The binder covers one face of a helix and the loops that follow it in an HNH nuclease domain-containing protein from Pseudomonadota. This surface mixes exposed leucine, tryptophan, proline and tyrosine side chains with a few polar and charged ones. No binding measurements enter this account; every structure and outcome is a prediction.

Target sequence: MTGRKLQDRRLRVWSADPHCAHCGALTAYPEGFELDHKVSLHDGGADTDENSQVLCVSRDAHGRKVGCHDAKTRQDMGYRSRT

The starting design is a 94-residue helical minibinder: QSEEERRLLRILAAQVFVVAVGVGGAREYERFRRAVRSGSPEEQLREIAEHAKRHEPEKVRELLELMLRELEEQDSEEARMKARLIRAILEALQ

The predicted pose of the binder on its target:
């Protein structure tokens, strides 16, 4: 999902609950979060609003993305690399 | 029904706060949450609108109008209730 459909979903999911699903932190629209699939598409999760959640994103002093979304992304990549 | 309105208003208050002040003001956010949490729905609406007026009313209006457009495409009682609350906040912002 890309473009306008993604932006509409971002607004819908954040509007329903603006808190990070992992840590509970309140996130700002539009830059403070990314959408995440509760069940990954690779594991058979649907590409739907119901399977979407907010994970927090911020930037550190060097401009790098940090937060629960980034941590999950690194964990997923690290796991896949080992196996 | 009043409990569902209060729940939706608490979510709206958080969303208005982050647009109006940003996430960096922990002390200010906690003070705002206390003011909104204990009020009637009418008091909560007024507190939300007054907060937005003091900080970033145009950004808050823009966000709320975007949210209304998405809610109008939904067919549920919760979406209709949330839309009514958003419209009331927008009216109070004038």

Replacements are always in the binder. Each mutant is made from, and compared with, the best design so far, called the parent sequence.

The first mutant combines V18F, V23W and L63I. In the parent sequence, V18 rests on target L26 and A28, V23 on target A28, and L63 on target W14 and Y29. The computed result is much weaker binding. No reliable bound arrangement emerges. Two large rings may crowd the target loop, or the branched isoleucine may fit poorly, but the effects cannot be separated.

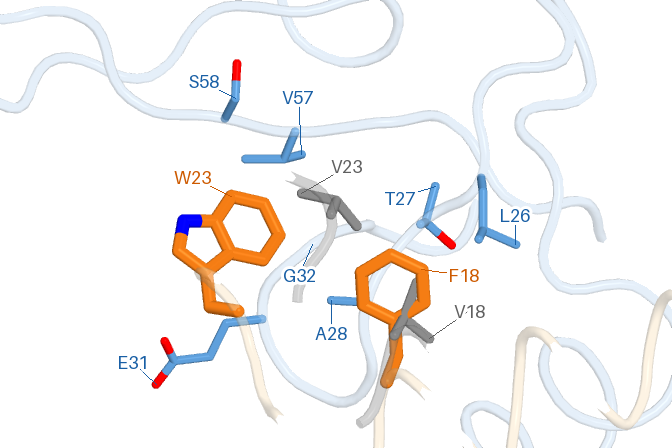
V18F and V23W near target L26, T27 and A28, with old side chains in gray, new ones in orange and target residues in blue. Only one of the repeated predictions is pictured each time, with dashes for its possible hydrogen bonds; the text counts only contacts that most of the models share.

Q15N and K82R change two residues that hydrogen-bond to the target backbone, Q15 at W14 and S15, and K82 at S15. Q15 also lies against target W14 and P18. What the pair produces is tighter predicted binding, and both carry forward. N15 keeps the bond to S15 and sits against W14 and S15, while R82 only grazes the target. Binder Y29 gains a hydrogen bond to target H19. The shorter amide may let the helix seat better, though neither replacement is tested alone.

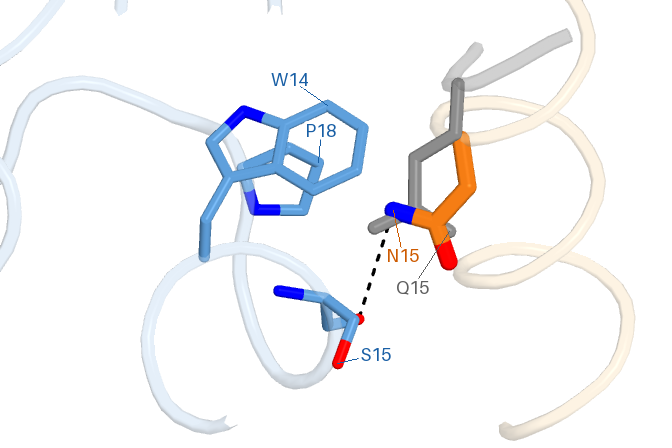
Q15N beside target W14, S15 and P18.

Consider N15M with R31E, which replaces that amide and an arginine with no lasting target contact. The pair is predicted to worsen binding greatly. M15 touches target W14, S15 and P18 but cannot make the side-chain hydrogen bond, and E31 stays off the interface. The missing bond is a plausible cause, although the charge reversal could also matter.

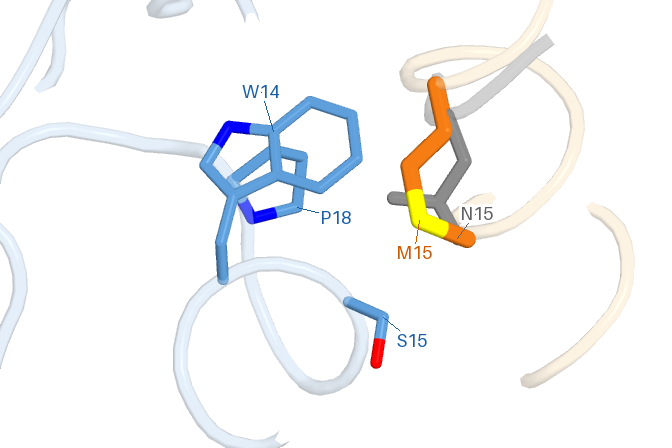
N15M beside target W14, S15 and P18.

A14S, F17Y and R82E alter three light contacts: A14 brushes target P18, H19 and L26, F17 brushes L26, and R82 brushes S15 and A16. Computed for this mutant: much weaker binding. The complex is too uncertain to interpret. Hydroxyls beside a largely nonpolar patch could be costly, as could an acid near the backbone carbonyls at the end of the target helix.

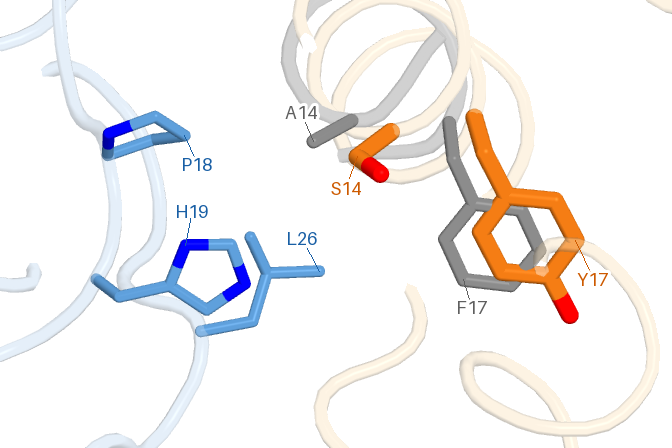
A14S and F17Y laid onto the parent's pose, near target P18, H19 and L26.

M67F changes a methionine that lies against target L11 and S15. What it produces is far weaker predicted binding. F67 touches the same residues, but binder N15 loses its bond to the S15 backbone, even as binder R82 gains one to S15. The rigid ring probably disturbs a fit that flexible methionine allows.

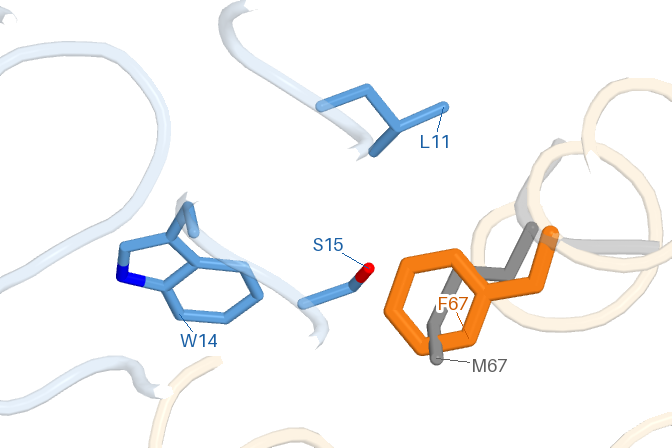
M67F beside target L11, W14 and S15.

Consider V19S, at a loop position with no persistent target contact. It is expected to improve binding and joins the parent sequence. S19 also stays clear of the target. Elsewhere, binder L66 settles onto target L11 and Y29, V23 eases away from target L26, and E73 approaches the like-charged target D8. The benefit seems indirect, perhaps through the shape of the loop.

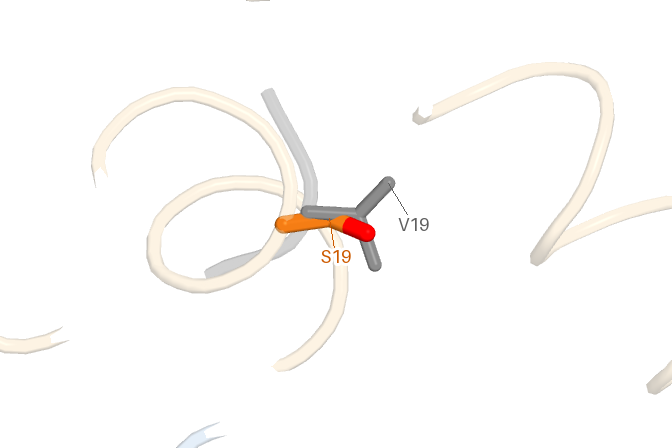
V19S, with no target residue close enough to draw.

N15D puts an acid in place of an amide that, in this parent sequence, rests on target W14. Computed for N15D: much weaker binding. No dependable pose is found. Aspartate is almost the same size as asparagine, so its charge and its inability to donate a hydrogen bond are the likely problems.

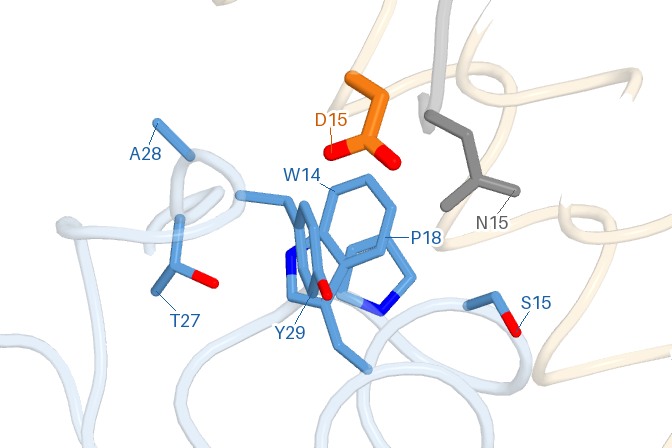
N15D laid onto the parent's pose, near target W14, S15 and P18.

V23P and L66E replace a valine that skims target L26 and A28 and a leucine lying on target L11 and Y29. What they produce in the model is far weaker binding, with no clear placement of the binder. Proline may disrupt the binder's second helix, and glutamate would bring charge onto a nonpolar patch; either could suffice.

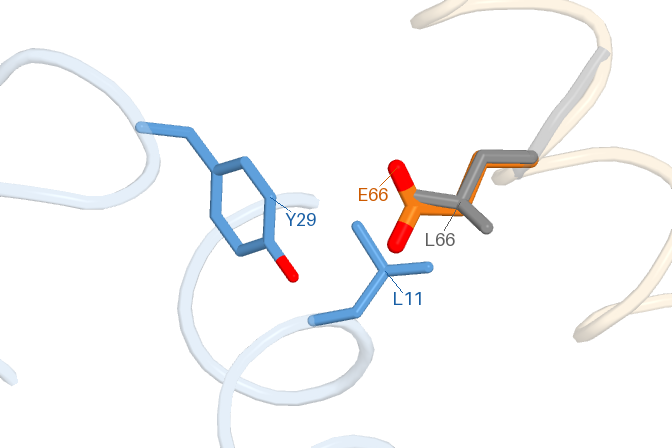
L66E laid onto the parent's pose, near target L11 and Y29.

Consider V18K, E42R and E70I together. V18 touches target W14, L26, T27 and A28, E42 has no regular contact, and E70 forms a salt bridge with target R12 while sitting near target D8. The combination is predicted to improve binding, and all three are kept. I70 lies against target L11 and R12, whereas K18 and R42 hold no steady contacts. Binder A14 and F17 settle onto target P18 and L26 respectively, and L66 loosens its hold. Nonpolar packing and less repulsion from D8 may outweigh the lost salt bridge, but the credit belongs to the set.

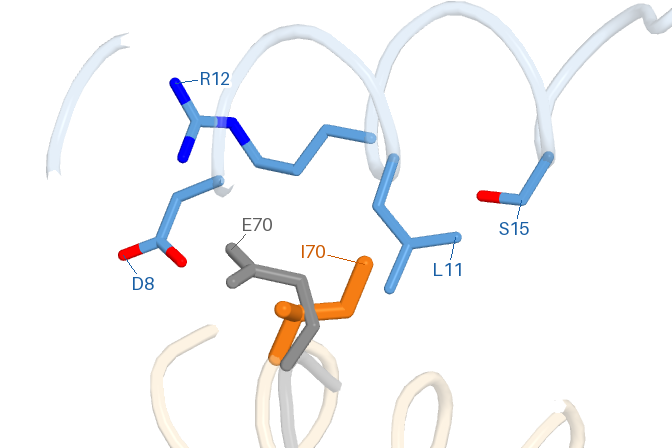
E70I beside target D8, L11, R12 and S15.

N15Y and Y29H change two hydrogen-bonding residues. N15 again bonds to the target S15 backbone and touches W14, while binder Y29 bonds to target H19 and rests on H19 and L26. Computed for the pair: much weaker binding. The binder has no well-defined pose. Tyrosine may be too bulky for position 15, though this mutant cannot clear H29.

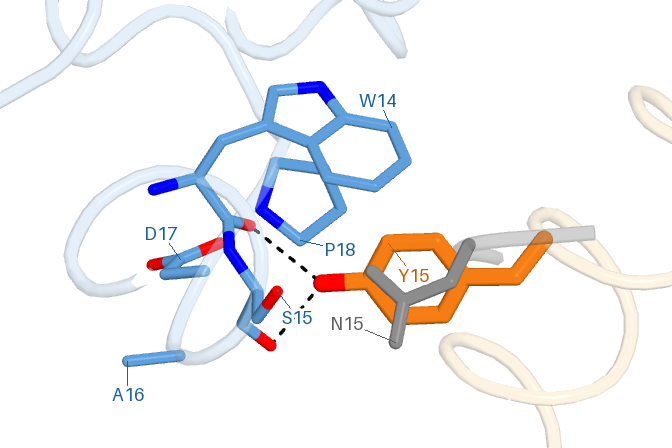
N15Y near target W14, S15 and P18.

L63Q and Q74L replace the leucine on target W14 and Y29 and a glutamine that just reaches target R12. What they produce is far weaker predicted binding, without a trustworthy complex. Losing a nonpolar partner for two aromatic rings seems the likelier cause, given how little Q74 touches.

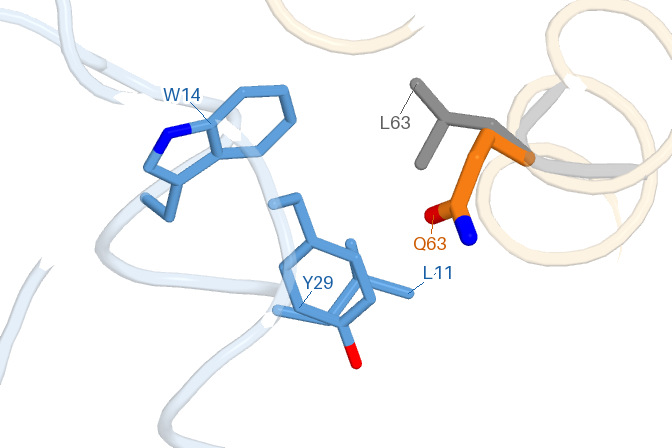
L63Q laid onto the parent's pose, near target L11, W14 and Y29.

Consider Y29T, which removes the binder ring that meets target H19 and L26. It is predicted to leave binding about the same, and the parent sequence stands. T29 makes no lasting contact, so the tyrosine's hydrogen bond and packing appear dispensable. This also points toward N15Y as the trouble in the earlier pair.

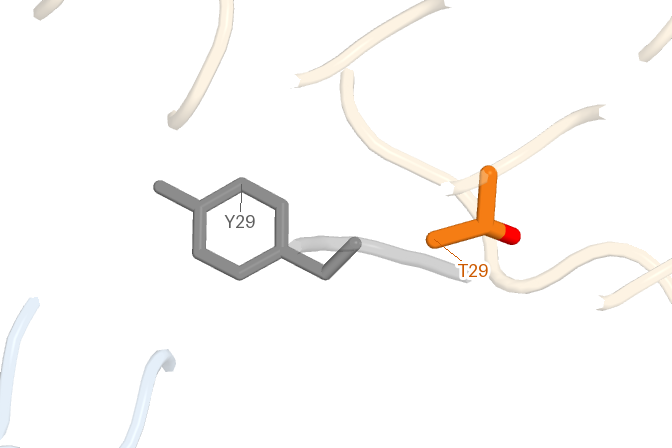
Y29T, with the old binder laid onto the new pose and no target residue close enough to draw.

N15E replaces the asparagine bonded to the target S15 backbone and resting on W14 and S15. Computed for N15E: much weaker binding. No credible pose remains. Glutamine, of similar length, makes the backbone bond in the starting design, so both acids at this position suggest that negative charge in place of a donor is unwelcome.

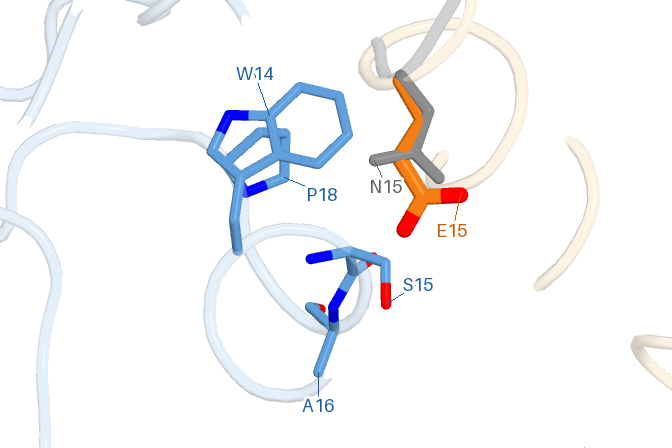
N15E laid onto the parent's pose, near target W14, S15, A16 and P18.

I11E, A14L and I70V come together. I11 grazes target S15 and A16, A14 sits on target P18, and I70 on target L11 and R12. What the three produce is far weaker modelled binding, and the binder's position becomes uncertain. Added charge at 11, crowding at 14 or reduced packing at 70 could each contribute.

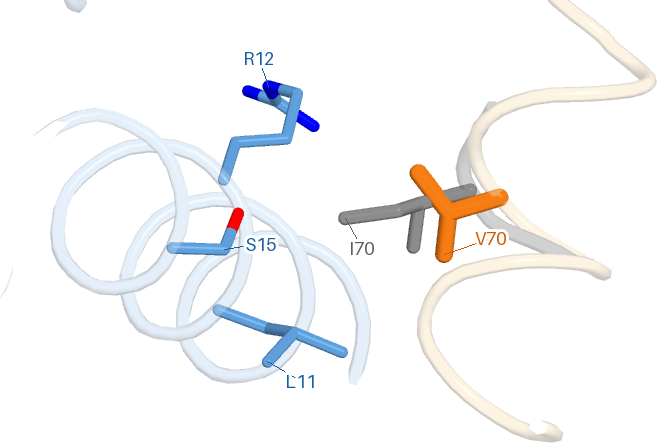
I70V laid onto the parent's pose, near target L11, R12 and S15.

Consider L63F with L66W, enlarging the leucine on target W14 and Y29 and one that now only brushes target L11. The pair is expected to worsen binding. F63 adds a contact with L11, and W66 reaches target Q7, L11 and Y29 and hydrogen-bonds to D8. However, the binder shifts: A14 leaves target P18, F17 leaves target L26, and binder Y29 loses its bond to target H19. The rings seem to gain local contacts at the expense of the overall fit.

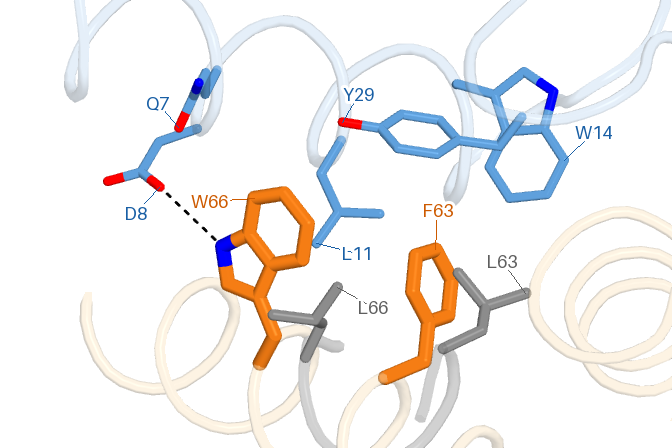
L63F and L66W among target Q7, D8, L11, W14 and Y29.

Y29Q again replaces the binder tyrosine that touches target H19 and L26. Computed for Y29Q: essentially unaltered binding, so it is not adopted. Like threonine, glutamine holds no steady contact here, supporting the view that this position contributes little.

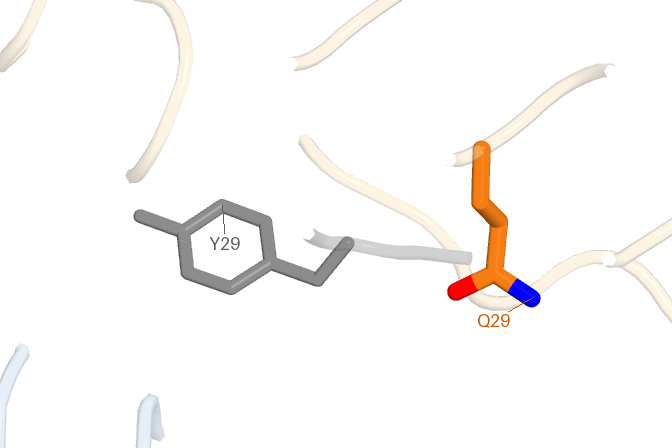
Y29Q, with the old binder laid onto the new pose and no target residue close enough to draw.

Q74A trims the loop glutamine at the edge of target R12. What it produces is about the same predicted binding, and the parent sequence is retained. A74 no longer reaches the target, and that faint contact apparently matters little.

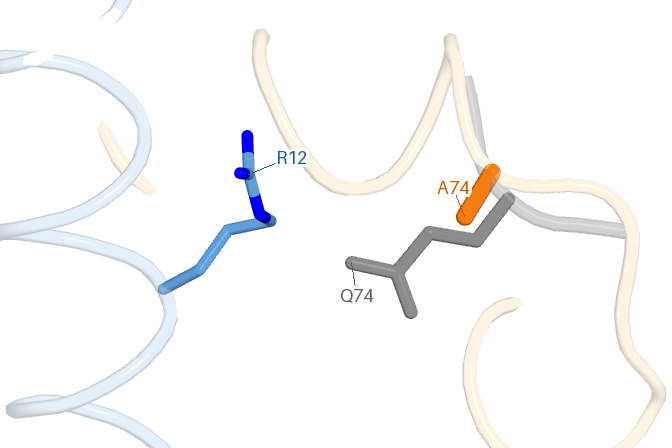
Q74A near target R12.

The best design overall carries Q15N, V18K, V19S, E42R, E70I and K82R. It is predicted to bind much more tightly than the starting design, with a confidently modelled interface.

Final sequence: QSEEERRLLRILAANVFKSAVGVGGAREYERFRRAVRSGSPREQLREIAEHAKRHEPEKVRELLELMLRILEEQDSEEARMRARLIRAILEALQ

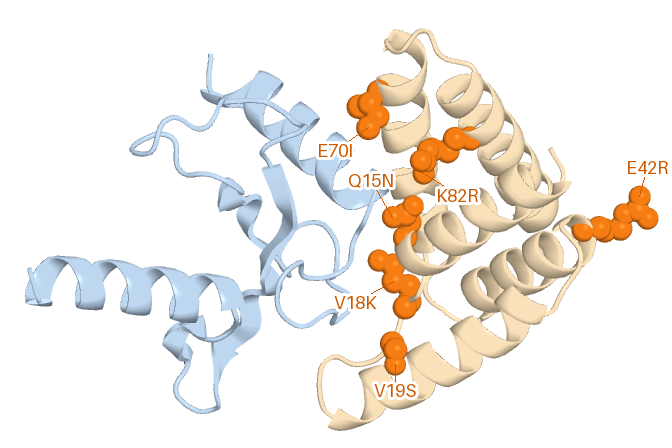
The final complex, with the target in pale blue, the binder in pale orange and side chains that differ from the start as orange spheres.

The predictions favor a binder that pairs a backbone hydrogen bond with moderately sized nonpolar side chains. Binder position 15 suits a small neutral amide that can bond to the target S15 backbone beside W14. L63 covers target W14 and Y29, flexible M67 fits against L11 and S15, and I70 lies on L11 and R12, where a salt bridge appears unnecessary. A14 and F17 cover target P18 and L26, though neither is tested alone. Away from the contacts, serine is favored over valine at 19, while binder positions 29 and 74 tolerate smaller residues.

The clearest things to avoid are an acid at 15 and phenylalanine at 67. Evidence from combined replacements also argues, less firmly, against bulky side chains at 15, polar ones at 63 or 66, and large rings at both 63 and 66.